# Side-chain changes in a minibinder for a Nocardioides PLAT domain protein

The target is a PLAT domain-containing protein from Nocardioides, or possibly one domain of it. The binding site lies mainly on β-strands and their adjoining loops, which a helical, 67-residue minibinder meets with its second and third helices.

Target sequence: MHTITKAIASGATSLTLVALPAGSALAHTDDGGGGTSNGSTIIKIAKHGLLSKSRNIAWIKVKVTCSPDVTDARLEGTLAQVTHGNAQENTGVLAAYNAFECNGNEEWVYLPVRRPTGGFHWVKGAARVFDFVFATEDPANGWTYDHASGRTIYLRR

Starting binder: NELYKFLDPDEKKKLKRYIKAVEELAEFLKDNGIDKKIIKKTLRKYVKRLAKNEKIKKILYDFVKSQ

Here is the predicted structure of the unmutated complex.
């Protein structure tokens, strides 16, 4: 059973926006399951995420490593939120190769998740993130996939 | 579900991942007291976006009915 725990938002974090095509859950054709063969991985999902001024976009802060052998990379993740008895979810995609510095170092990236069409604006406070996939391609292994456990995060401005 | 036996091993791995994701969303919504009708609508919308394989999609829709 996954239990949702409320937590208190902490201080502000600076964010560099990387704009990518929004709203699509279209992954590459096969996630294969399991970790990556090239050592690229999701290290953690930060406890706090950010809201755009309009609240149309939430940014999930994700720490990854990306191997120097990687020639293409894609990060997907899903955000769900509940407010006033309503619920919604959407999936964000970070698919531009220049969104990742693949040099083997740990780096924070921001996954943008747009609110669904017709949905409520994202709100400050608790949300659930889940179904994270970090897909990387290298010449030796082709596409390989890493996954992360879901967690409760706290959205703030 | 009869369609499960027609899935190849890679499709079965995808199905297992997708069931886990649907369960996590369902548990989140239930834990937050969301009305059952809204839960099923939300899960169906998620499944439609999640699965492009028609066999997997049909299996997941049946799974959603049981939630």
């Amino acid at each position: 059973m996954h239990t949702i725990t409320k937590a208190i938002a902490s201080g502000a974090t600076s964010l560099t926006l990387v704009a990518l095509p929004a709203g699509s859950a279209l992954a590459h054709t096969d996630d294969g399951g399991g970790g990556t063969s090239n050592g690229s991985t999701i290290i953690k999902i930060a406890k706090h995420g950010l809201l755009s001024k309009s609240r149309n976009i939430a940014w999930i802060k994700v720490k990854v490593t990306c191997s120097p052998d990687v020639t293409d990379a894609r990060l997907e993740g899903t955000l769900a939120q509940v407010t006033h008895g309503n619920a919604q979810e959407n999936t964000g995609v970070l698919a531009a190769y220049n969104a990742f510095e693949c040099n083997g170092n740990e780096e924070w990236v921001y996954l943008p998740v747009r609110r669904p069409t017709g949905g409520f604006h994202w709100v400050k406070g608790a949300a659930r993130v889940f179904d994270f996939v970090f897909a990387t391609e290298d010449p030796a292994n082709g596409w390989t996939y890493d996954h992360a456990s879901g967690r409760t995060i706290y959205l703030r401005r | 579900n009869e369609l499960y036996k027609f899935l190849d091993p890679d499709e079965k791995k995808k199905l297992k991942r997708y069931i886990k994701a649907v369960e996590e969303l369902a548990e989140f919504l239930k834990d937050n007291g969301i009305d059952k009708k809204i839960i099923k609508k939300t899960l169906r919308k998620y499944v439609k976006r999640l699965a492009k394989n028609e066999k997997i999609k049909k299996i997941l829709y049946d799974f959603v009915k049981s939630q």

All structures and outcomes here are computational predictions about the interface, not measurements. Each mutant is built on and compared with the parent sequence, the best design up to that point. Changes always refer to binder residues.

## F28M

F28, in helix 2, rests against target A80, Q81, V82 and R128. Swapping in methionine is predicted to leave a much weaker binder. No reliable complex emerges, suggesting that a flexible chain cannot replace the flat ring on this patch.

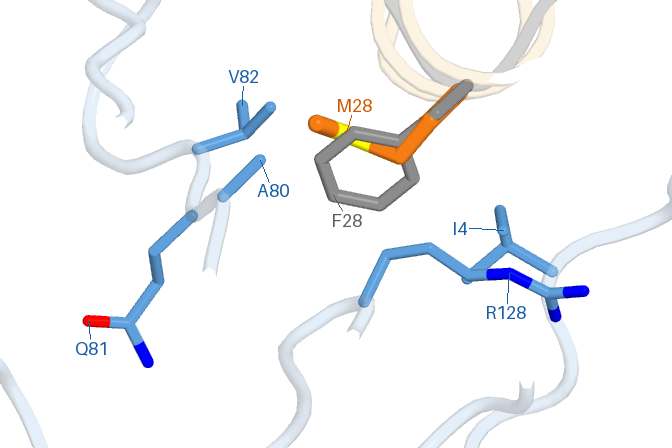
F28M beside target A80, Q81, V82 and R128, with the old side chain gray, the new one orange and target residues blue. The close-ups each come from a single predicted structure, whose polar contacts are dashed; some don't hold up in repeat predictions, and the text doesn't count them.

## K14L/R17E/F28I/Y46F

K14 touches target D30, R17 forms salt bridges with target D31 and D131, F28 covers the V82 patch, and Y46 lies against target E89 and F130. Following these changes, the binder is expected to bind far less tightly, with no dependable pose. Charge reversal beside aspartates and loss of the F28 ring are plausible causes, though neither is isolated.

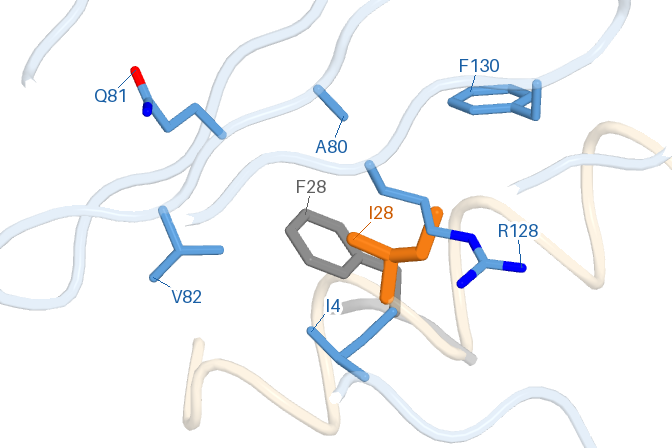
F28I near target A80, V82, R128 and F130.

## K52Y

K52 sits in a loop without lasting target contact. Prediction places K52Y about level with the parent sequence, which is retained. The pose shifts, but tyrosine also finds no steady partner.

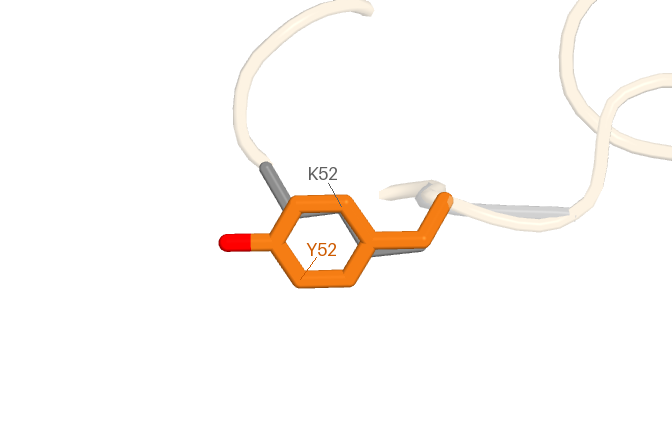
K52Y, with no target residue close enough to draw.

## E24K

E24, in helix 2, lies against target F130. In the E24K mutant, modelled recognition of the target is far poorer, and the complex becomes uncertain. The acidic group may matter because target R128 and R151 are nearby.

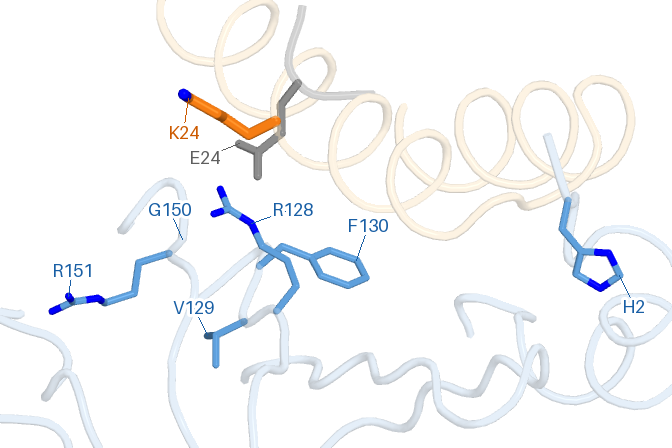
E24K near target R128, F130 and R151.

## D10E/I34F/R49M/Q67L

D10 and Q67 have no steady target contacts. Loop residue I34 touches target V82 and G85, while R49 pairs with target E89, touches N90 and hydrogen-bonds to T91. The computed consequence is a large loss in binding, without a trustworthy pose. Methionine cannot reproduce arginine's polar contacts, but the other changes could contribute.

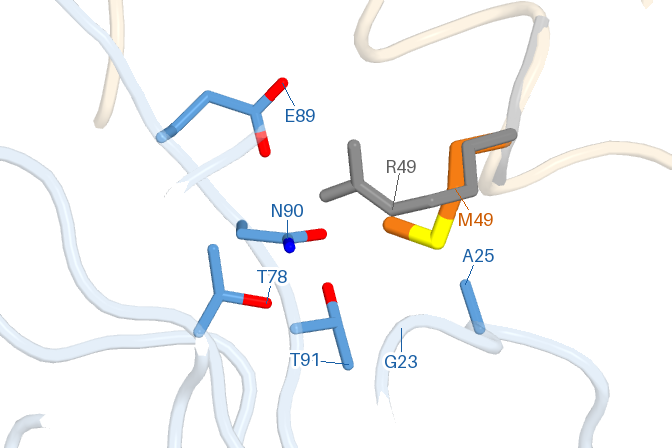
R49M near target E89, N90 and T91.

## E24F

Here an aromatic ring replaces the glutamate lying against target F130. The mutant is predicted to be far looser than the parent sequence and has no convincing pose. Any ring stacking apparently fails to make up for the glutamate.

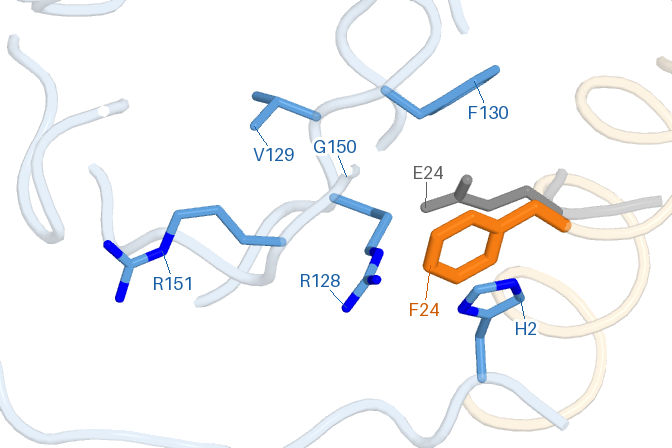
E24F near target R128, V129 and F130.

## E24R

The same glutamate, beside target F130, becomes arginine. This swap is expected to leave a much weaker binder, again without a settled complex. Lysine, phenylalanine and arginine all remove the negative charge and add bulk, so either property could explain their shared result.

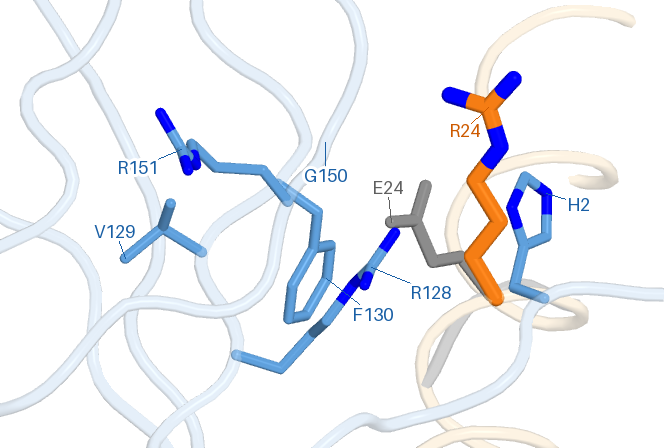
E24R near target R128, F130 and R151.

## L25M

L25, in helix 2, also contacts target F130. Following L25M, modelled binding is far less tight, and no credible pose remains. Both residues are hydrophobic, so leucine's branched shape probably matters.

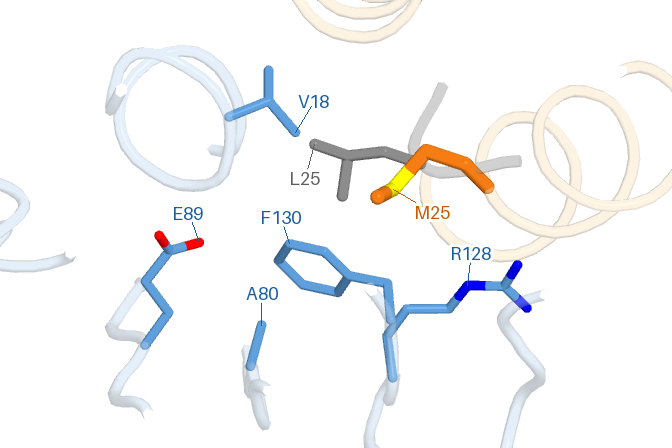
L25M near target A80, E89 and F130.

## I34F

I34, in the loop after helix 2, touches target V82 and G85. Prediction places I34F above the parent sequence, and it becomes the new parent. The ring contacts target V82, N86 and A87, plausibly covering this edge of the site better.

The pose shifts: R17 gains packing against target D131 and V133, and Y46 hydrogen-bonds to target T78, while R49 loses its N90 contact and T91 hydrogen bond. The earlier loss with D10E/I34F/R49M/Q67L therefore probably involves the accompanying changes.

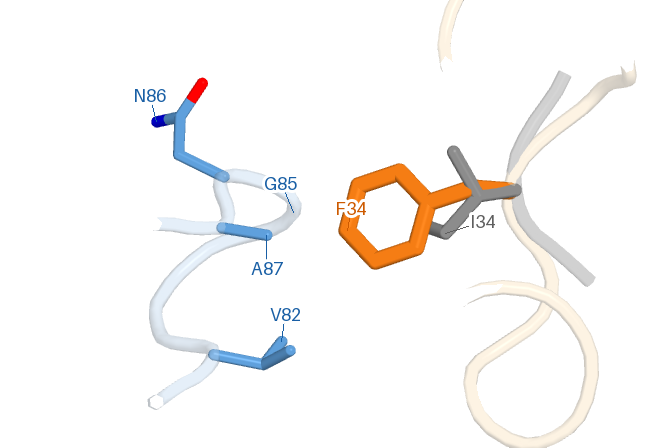
I34F beside target V82, G85, N86 and A87.

## E23D/E27K/L29I/Y46F

E23, E27 and L29, in helix 2, lack steady target contacts. Y46, in helix 3, hydrogen-bonds to target T78 and lies against T78 and F130. Predicted recognition is far poorer in this mutant, which cannot be placed reliably. Removing the tyrosine hydroxyl is a reasonable suspect, but Y46F is never tested alone.

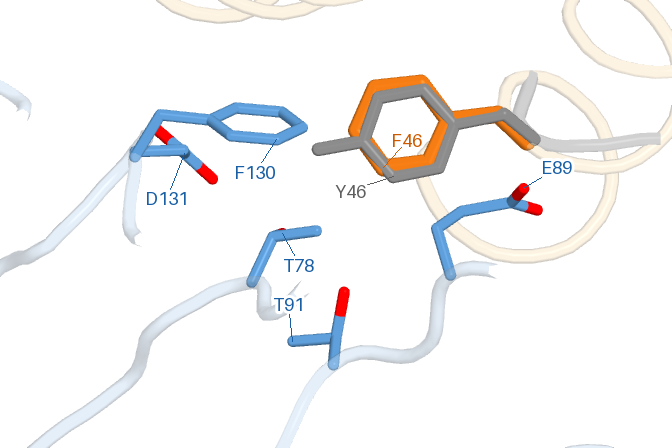
Y46F near target T78, T91 and F130.

## R17H/E27K/L50E/Q67H

R17 forms salt bridges with target E76 and D131 and lies along V133 and H147. L50 only grazes target D131, and E27 and Q67 have no steady partners. The computed consequence is a large loss in binding, with no dependable pose. Histidine is shorter than arginine and mostly neutral, and L50E puts an acid near D131, so either could disrupt this acidic patch.

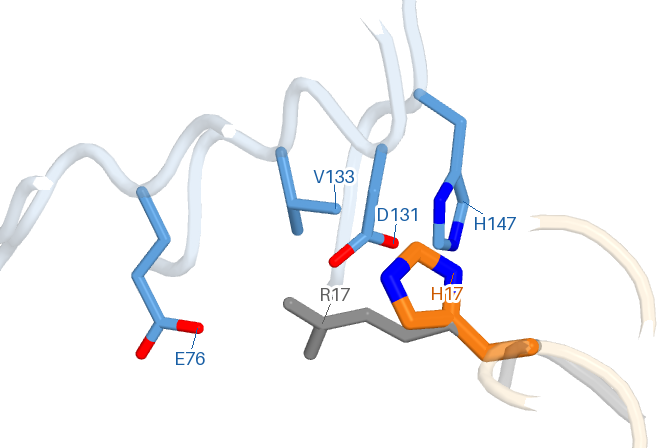
R17H near target E76, D131, V133 and H147.

## Y4N

Y4, in helix 1, makes no lasting target contact. The mutant is predicted to be roughly on par with the parent sequence and is not carried forward. The pose moves, but asparagine likewise stays out of the interface.

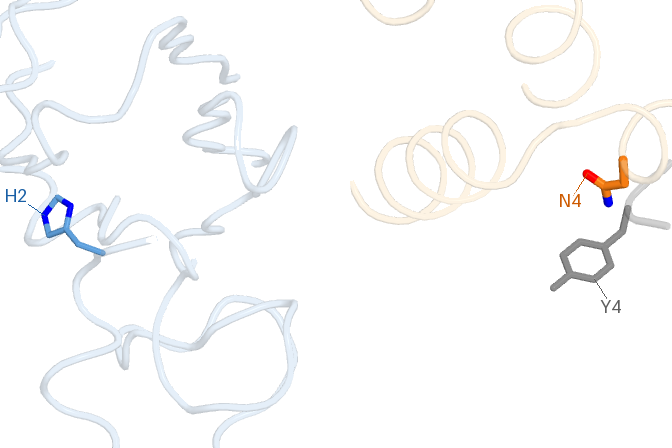
Y4N near target H2.

## T42I

T42, in helix 3, touches target E89. Swapping in isoleucine is expected to leave a much weaker binder, and the pose becomes uncertain. A larger, nonpolar group may crowd the glutamate or shield it from water.

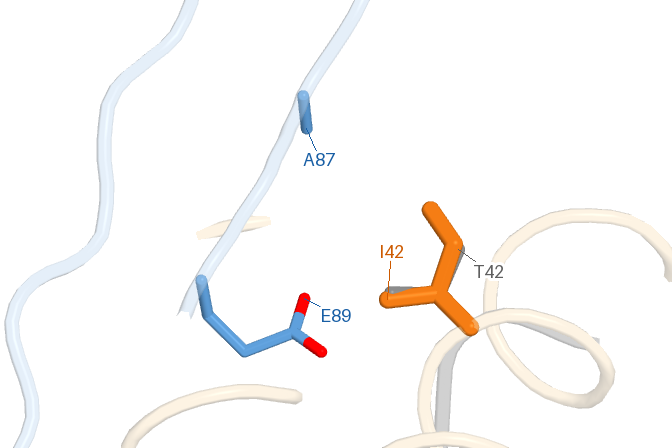
T42I near target A87 and E89.

## I19N

I19, in helix 2, touches target I8, away from the main site. Following I19N, predicted binding is far less tight, with no reliable complex. Asparagine removes hydrophobic surface and favors helices less, so the binder's own fold may also suffer.

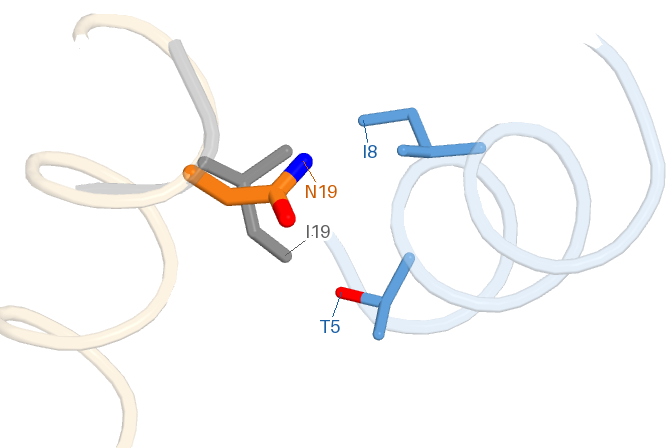
I19N near target T5 and I8.

## D10E/L15V/E23T/F63W

D10, L15 and E23 in helix 2, and F63 in helix 4, all lack steady target contacts. Prediction places this mutant above the parent sequence, and all its changes are carried forward. The pose shifts and E10 hydrogen-bonds to target Y145, while V15, T23 and W63 remain without steady partners. Glutamate's longer reach may help, but no single change can be credited.

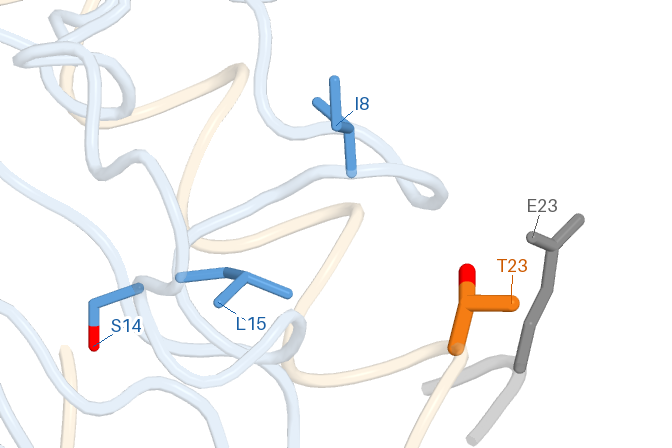
E23T near target I8, S14 and L15.

## K13Y

K13, in helix 2, has no lasting target contact. In the K13Y mutant, modelled recognition improves over the parent sequence, and the change is kept. The pose shifts, with Y13 lying against target Y145 and H147 and hydrogen-bonding to H147. Tyrosine probably suits this aromatic, polar patch because it offers both a ring and a hydroxyl.

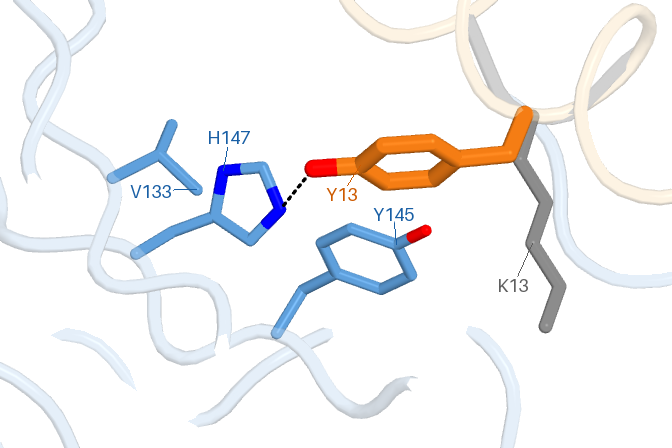
K13Y beside target V133, Y145 and H147.

## The resulting design

The best design carries D10E/K13Y/L15V/E23T/I34F/F63W. It is predicted to bind far better than the starting binder, with a confidently modelled interface.

Final binder: NELYKFLDPEEKYKVKRYIKAVTELAEFLKDNGFDKKIIKKTLRKYVKRLAKNEKIKKILYDWVKSQ

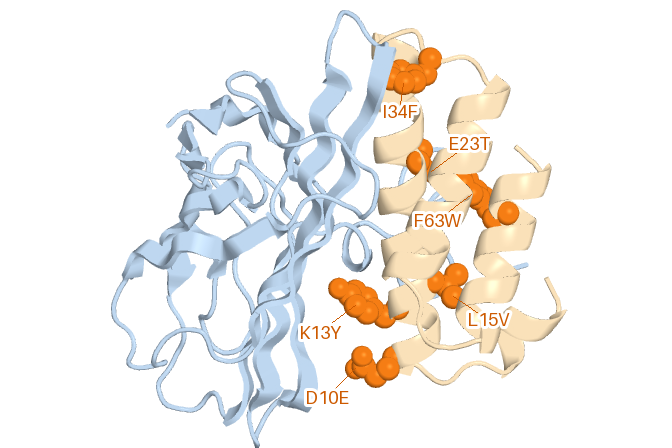
The final complex, with the target pale blue, the binder pale orange and side chains that differ from the start as orange spheres.

## What the target favors

The predictions favor a binder that lays helix 2 across the strands with aromatic residues at both ends. At one end, F28 covers target A80, Q81, V82 and R128, and loop residue F34 covers V82 and N86 through E89. At the other, Y13 meets target Y145 and H147, with E10 hydrogen-bonding to Y145.

Between them, the models favor branched L25 against target F130 and complementary charges. Binder R17 pairs with target E76 and D131, and binder E24 pairs with target R128 in the final complex. On helix 3, small, polar T42 suits target E89, while Y46 hydrogen-bonds to target T78 and R49 to the T91 backbone. The evidence for keeping R17, Y46 and R49 comes from their contacts and from combined changes only.

The predictions argue against methionine at binder positions 25 or 28, basic or aromatic residues at 24, isoleucine at 42 and asparagine at 19. The changes at 4 and 52 make little predicted difference, suggesting that added side chains help most where they can reach a matching patch beside the existing interface.